# Side-chain substitutions in a minibinder for ribosomal protein L29

The target, 50S ribosomal protein L29 from Acidobacteriota: MARGWESKAVEDQINEADARARLNQSSRDELSPQERERLKRLESLKLSRARTLDQLEGVTNPAYREMLKRTLRALETEIEWLG

The starting design, a 94-residue minibinder: SSEELKEKVDSILDLITLPVLINPNREKREKGAEKVREAYQKEPELSDELKDALDEYADFLVQMRNKYGDPKYASDEDFDKFEEIYNRILELAQ

The two are predicted to dock like this:
Amino acid sequence: MARGWESKAVEDQINEADARARLNQSSRDELSPQERERLKRLESLKLSRARTLDQLEGVTNPAYREMLKRTLRALETEIEWLG
Amino acid sequence: SSEELKEKVDSILDLITLPVLINPNREKREKGAEKVREAYQKEPELSDELKDALDEYADFLVQMRNKYGDPKYASDEDFDKFEEIYNRILELAQ
Repeated sequence: MARGWESKAVEDQINEADARARLNQSSRDELSPQERERLKRLESLKLSRARTLDQLEGVTNPAYREMLKRTLRALETEIEWLG
Repeated sequence: SSEELKEKVDSILDLITLPVLINPNREKREKGAEKVREAYQKEPELSDELKDALDEYADFLVQMRNKYGDPKYASDEDFDKFEEIYNRILELAQ
């Protein structure tokens, strides 16, 4: 399980609901569609990275470990580009 | 140079591997690998033998995901074949 992301996600959801209720439905503080999509991709990639790291801790087969290391390197490259 | 070729091949392997191992959807895995194939097939620095080996790598990884769902469940025979393909690519990239 990814460390801390579930707690942060719940807190973000509560804060978003409160902000929407206070600002009516015409808020101008919303991120652009492109920035929301970027943040969604970044979050998804970080979750995939955490899962890949967890699998590396549990797998001993050398060929499979090489595939996981390649996946991890590609994920880290993509995260760096989006971040 | 030999180092520049190795770096390019490593990058190609990463780009093939990511969509095949993380996408749960068969069509997205296959399309992701195909996009990378279209790019490296046009690279003049790669020999025909190296391009063929990269094709085999991509096809084999897709087959492993289709057959097993998660490659960690693959048979020893399939892992031996994967390792053979992988080592051939490294040899050709020298």

The site is a mostly helical stretch of the target, from N61 to L75. It offers nonpolar surface at A63, Y64, M67, A74 and L75, alongside charges at E66, R70 and R73. The binder meets it with helices 1, 3 and 4 and a loop.

Every structure and outcome here is computed, and none comes from a binding measurement. Each trial modifies the baseline, meaning the best design so far, and is compared with it.

## Trial 1: F79N

What happens when F79N puts a small amide in binder helix 4?

The variant is predicted to bind worse, so the starting design stays. Binder F79 rests against target N61 and Y64, whereas the asparagine variant cannot be placed reliably. The smaller, polar side chain probably cannot replace the ring's broad packing surface.

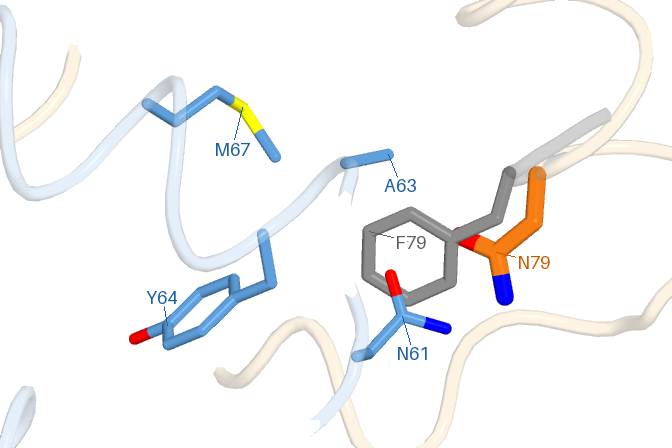
F79N laid onto the earlier pose, with the old side chain gray, the new one orange, and target N61, A63, Y64 and M67 blue. In every panel, a dashed line is a polar contact in that particular model; the text goes by what most predictions agree on, which may be fewer bonds.

## Trial 2: E7A/L18F

How does E7A/L18F, removing a charge and adding a ring in helix 1, fare?

It is a far better predicted binder and becomes the baseline. Binder position 7 has no steady target contact in either form, and F18 lies against target A74 and L75 as leucine does. Binder P71 gains target V59, while binder L13 loses target R70 and binder D14 loses its salt bridge to target R73. These contacts do not explain so large a gain, and neither substitution can be credited alone.

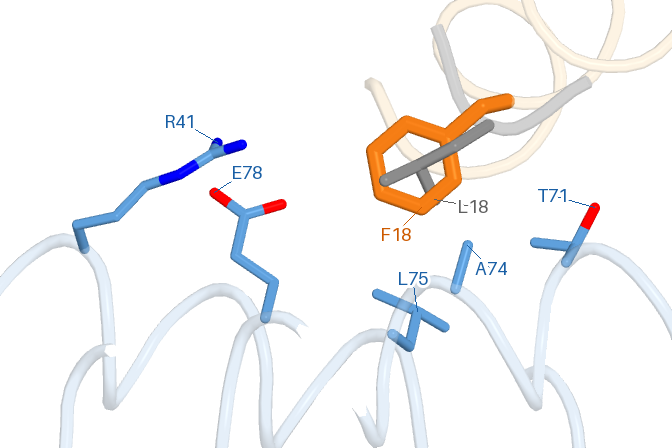
L18F among target R41, T71, A74, L75 and E78.

## Trial 3: E83P

What does E83P do in helix 4?

It is predicted to destabilize the complex greatly and is dropped. Binder E83 hydrogen-bonds to target N61 and touches target A63; with proline, no dependable arrangement emerges. Proline cannot make that side-chain bond and, lacking a backbone NH, may also distort the helix.

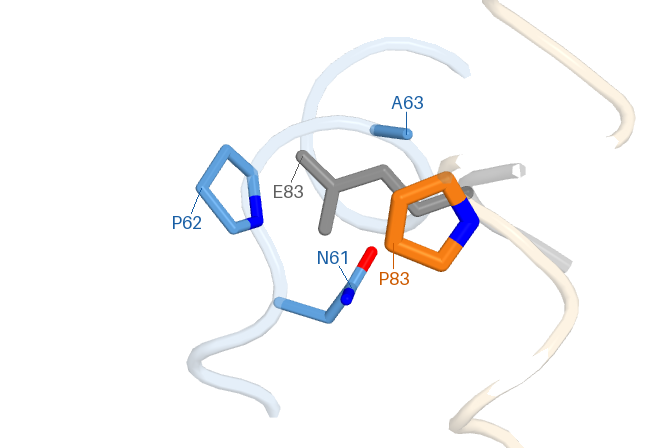
E83P laid onto the earlier pose, beside target N61, P62 and A63.

## Trial 4: Y86K

How does Y86K, exchanging a ring for a positive charge, compare?

This variant is predicted to bind better and is carried forward. Binder Y86 sits against target A63 and E66, while lysine both packs against E66 and forms a salt bridge with it, a plausible source of the gain. The binder also shifts: its D10 pairs with target R73 and its L13 and D14 settle against target R70, though its I22 leaves target S48.

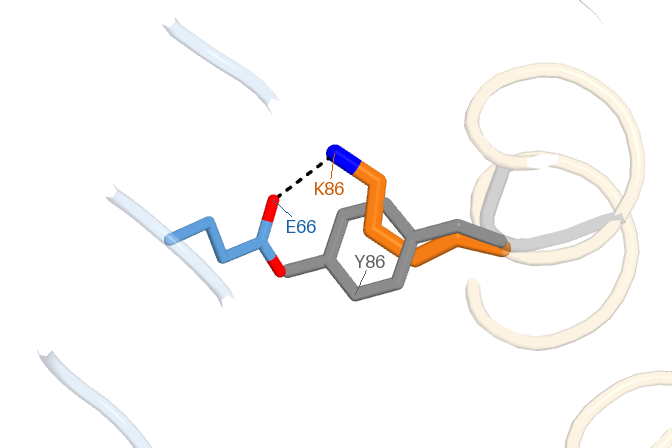
Y86K beside target E66, with the old binder laid onto the new pose.

## Trial 5: F18I

What follows from F18I, which keeps this helix 1 position nonpolar?

The result is a far poorer predicted binder, leaving the baseline unchanged. Binder F18 covers target A74 and L75, but the isoleucine variant finds no convincing fit. Isoleucine branches next to the backbone, so shape may matter here as well as hydrophobicity.

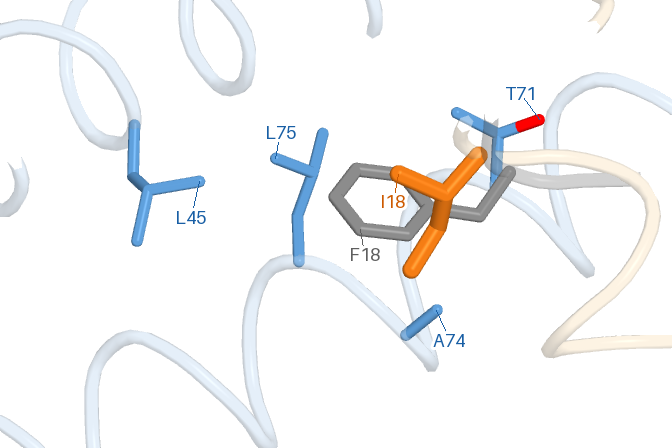
F18I laid onto the earlier pose, near target L45, T71, A74 and L75.

## Trial 6: D14A/F18Y

What is the effect of removing a carboxylate and adding a hydroxyl with D14A/F18Y?

The pair is predicted to bind far worse and is set aside. Its placement on the target is uncertain. Alanine cannot keep binder D14's salt bridges to target R70 and R73, and tyrosine brings a polar group toward target A74 and L75. Either change could be responsible.

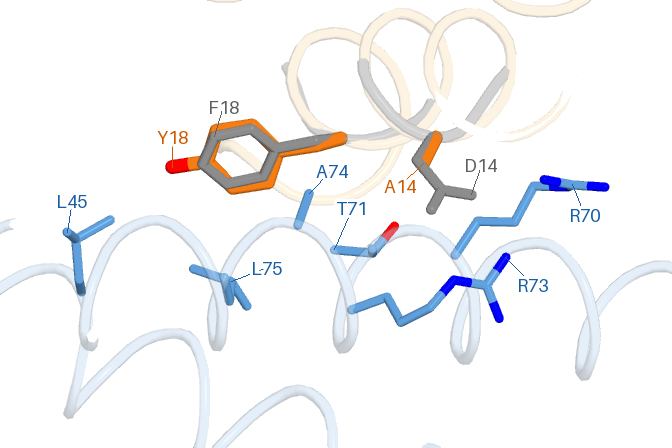
D14A/F18Y laid onto the earlier pose, near target R70, R73, A74 and L75.

## Trial 7: T17V/F79L

How does the complex respond to T17V/F79L, in helices 1 and 4?

These substitutions are predicted to destabilize it, so the baseline holds. Binder V17 keeps threonine's contacts with target M67 and R70. Binder F79 spans target N61, A63, Y64 and M67 in the baseline, but leucine reaches only A63. That reduced coverage is the likelier cause, although T17V is not tested separately.

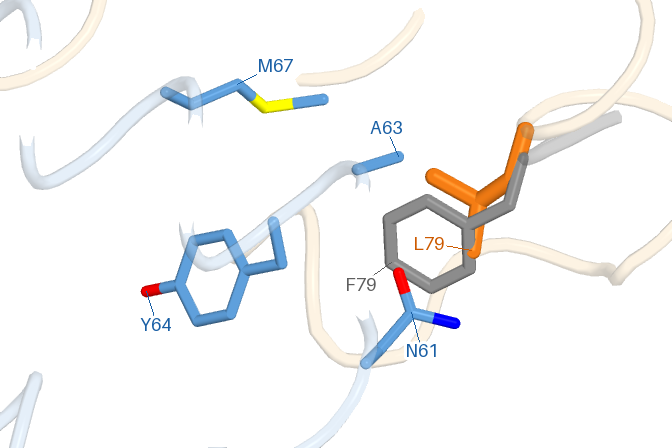
F79L facing target N61, A63, Y64 and M67.

## Trial 8: F18L

What happens when F18L returns this position to its starting residue?

The design is a better predicted binder and becomes the baseline. Both side chains contact target A74 and L75. Binder I22 regains target S48 while binder L21 loses target M67, an exchange that does not clearly explain the result. The ring is evidently unnecessary in this background, so the gain in trial 2 may reflect E7A or the different context before Y86K.

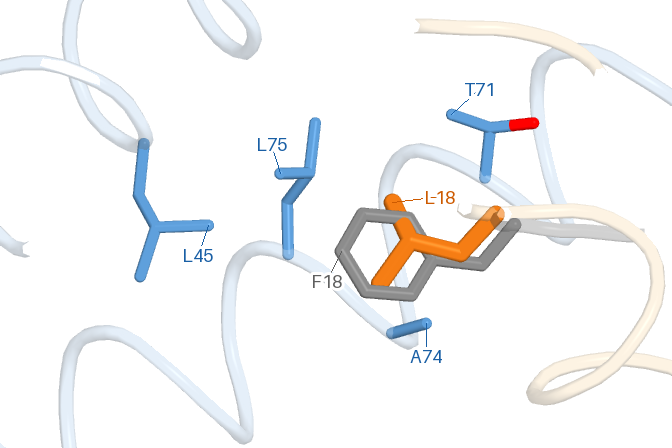
F18L beside target L45, T71, A74 and L75.

## Trial 9: L21M/K86Y

Where does L21M/K86Y, lengthening one side chain and restoring a tyrosine, leave the design?

It is predicted to bind far worse, and neither substitution stays. Binder M21 touches target M67 as well as T71, and binder Y86 meets target A63 and E66 and hydrogen-bonds to target R70. Despite these additions, the salt bridge to target E66 is gone. Blaming that loss would fit trial 4, but methionine may contribute too.

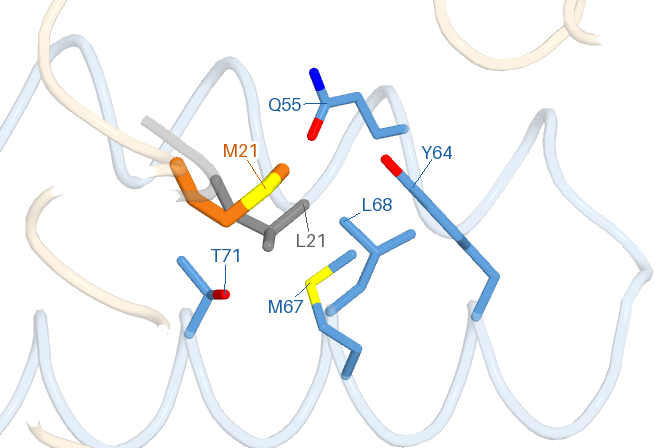
L21M among target Q55, Y64, M67, L68 and T71.

## Trial 10: L13F/L61F

What comes of enlarging two interface leucines with L13F/L61F?

A much poorer predicted binder results, and it is discarded. Binder F13 still meets target R70, and binder F61 still meets target M67. Their neighbors rearrange: binder L21 trades target T71 for M67 and L68, and binder I22 and M64 lose target S48 and M67, respectively. One or both rings may crowd the interface.

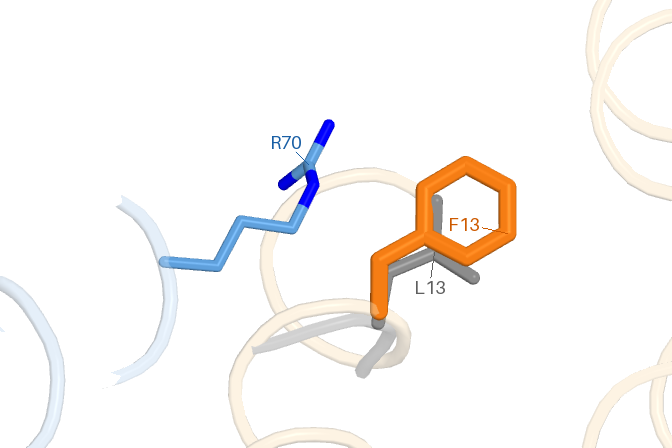
L13F next to target R70.

## Trial 11: L61E/F79S

How does L61E/F79S, making two positions polar, affect the complex?

It is predicted to be strongly destabilizing and is not kept. No reliable binding geometry emerges. In the baseline, binder L61 and F79 both touch target M67, with F79 also covering target N61, A63 and Y64. A carboxylate and a small hydroxyl probably suit this largely nonpolar patch poorly, though their effects cannot be separated.

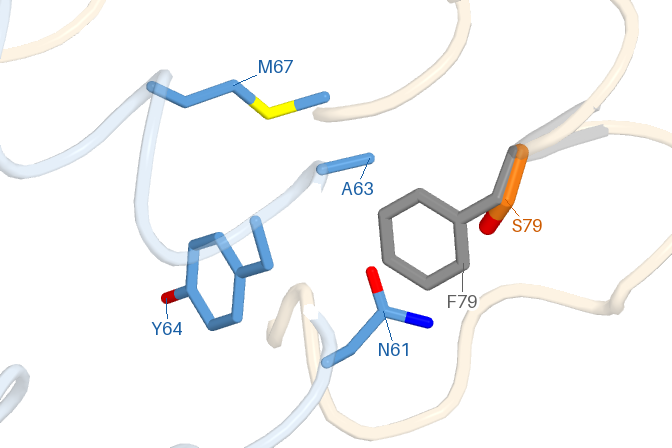
F79S laid onto the earlier pose, facing target N61, A63, Y64 and M67.

## Trial 12: A39S/M64L

What does A39S/M64L do in helices 2 and 3?

The pair is predicted to stabilize the complex and joins the baseline. Binder position 39 makes no consistent target contact, and binder L64 rests on target M67 as methionine does. Binder L21 regains target M67, and binder F82 adds target A63 and E66. The less flexible leucine may encourage closer packing nearby, but a contribution from A39S remains possible.

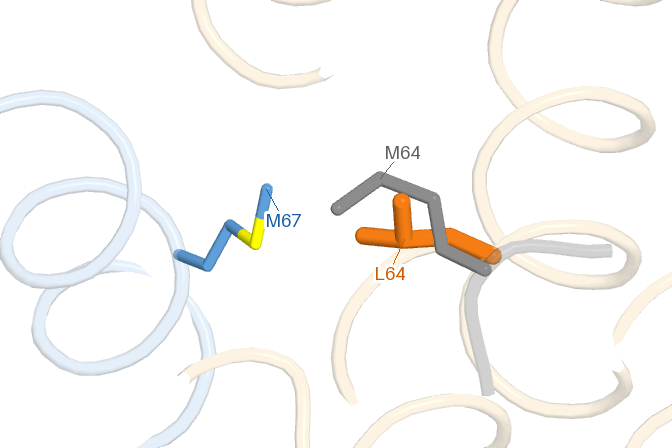
M64L against target M67.

## Trial 13: T17Y/I22E

How does T17Y/I22E, adding bulk and charge to helix 1, fare?

The variant is predicted to bind far worse, so the baseline stands. Binder T17 fits against target M67 and R70, and binder I22 against target S48, but the variant has no trustworthy placement. Tyrosine may be too large, or glutamate costly to shield from water.

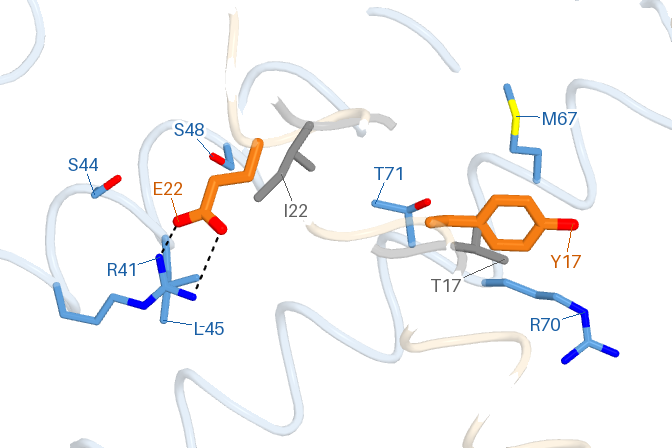
T17Y/I22E with target residues including S48, M67, R70 and T71.

## Trial 14: I22T/F82L

What happens when I22T/F82L shrinks two nonpolar side chains?

This is a far poorer predicted binder and goes no further. Binder T22 retains target S48, but L82 keeps only target M67, losing A63 and E66. The binder shifts, and its T17 gains hydrogen bonds to target T71 while its T17 and L64 both leave target M67. The new bonds apparently do not make up for the lost packing, whichever substitution drives the shift.

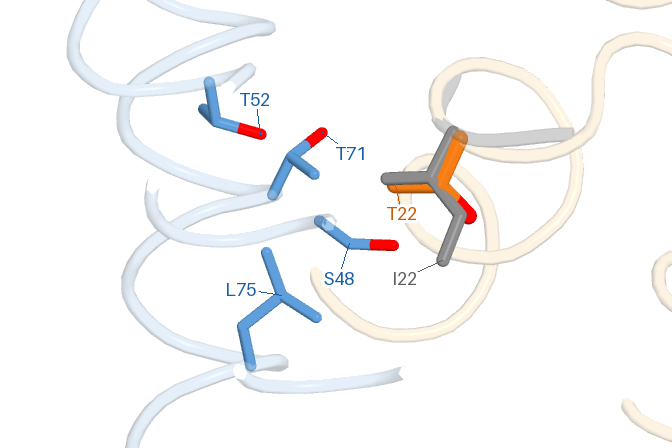
I22T near target S48, T52, T71 and L75, with the old binder laid onto the new pose.

## Trial 15: L13I

What is the effect of moving a side-chain branch with L13I?

The variant is predicted to bind about equally well, and the baseline keeps leucine. Both isomers lie against target R70, suggesting that this contact tolerates either branching pattern at this size.

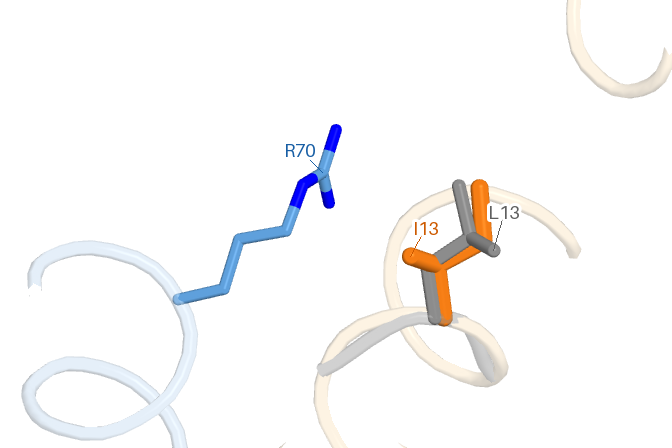
L13I beside target R70.

## Trial 16: L13Y

How does L13Y compare at the same position?

It is predicted to destabilize the complex greatly and is rejected. Tyrosine still touches target R70, but binder D10 loses its backbone hydrogen bond to that arginine, binder T17 loses its packing there, and binder L21 leaves target M67. The ring probably displaces its neighbors, a reading consistent with trial 10.

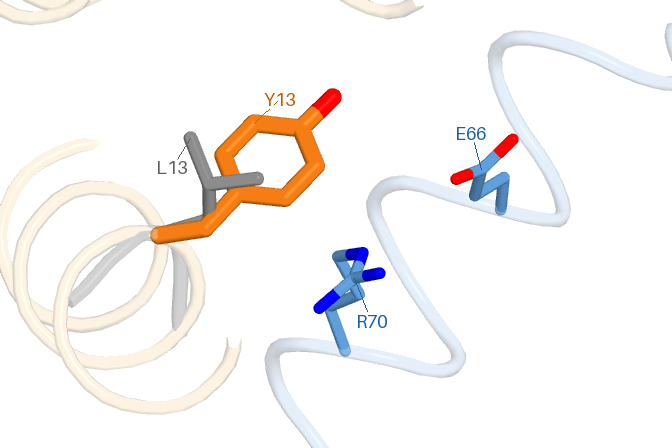
L13Y near target E66 and R70, with the old binder laid onto the new pose.

## The final design and what the target favors

The best design comes from trial 12. It carries E7A/A39S/M64L/Y86K and is a far better predicted binder than the start, with a confidently modelled interface.

Its sequence: SSEELKAKVDSILDLITLPVLINPNREKREKGAEKVRESYQKEPELSDELKDALDEYADFLVQLRNKYGDPKYASDEDFDKFEEIKNRILELAQ

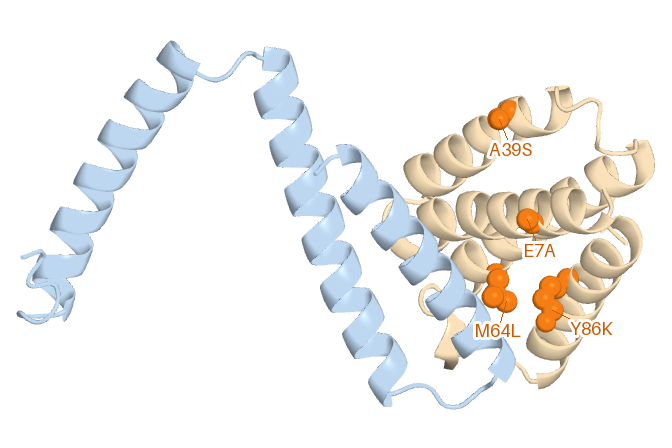
The final complex, with the target pale blue, the binder pale orange and side chains that differ from the start as orange spheres.

The predictions favor a nonpolar cluster around target M67, with leucines at binder positions 21, 61 and 64 and a compact T17. Binder F79 and F82 extend it over target A63 and its neighbors; every variant that shrinks either ring fares worse, though only F79 is tested alone. Complementary charges flank the cluster, with binder D10 and D14 facing target R70 and R73, and binder K86 facing target E66.

Along binder helix 1, the predictions favor leucine or isoleucine at 13, leucine at 18 and retaining I22. They disfavor rings at 13, isoleucine at 18, proline at 83 and polar residues at 79. Paired substitutions also caution against removing D14, enlarging positions 17 or 61, and placing acids at 22 or 61.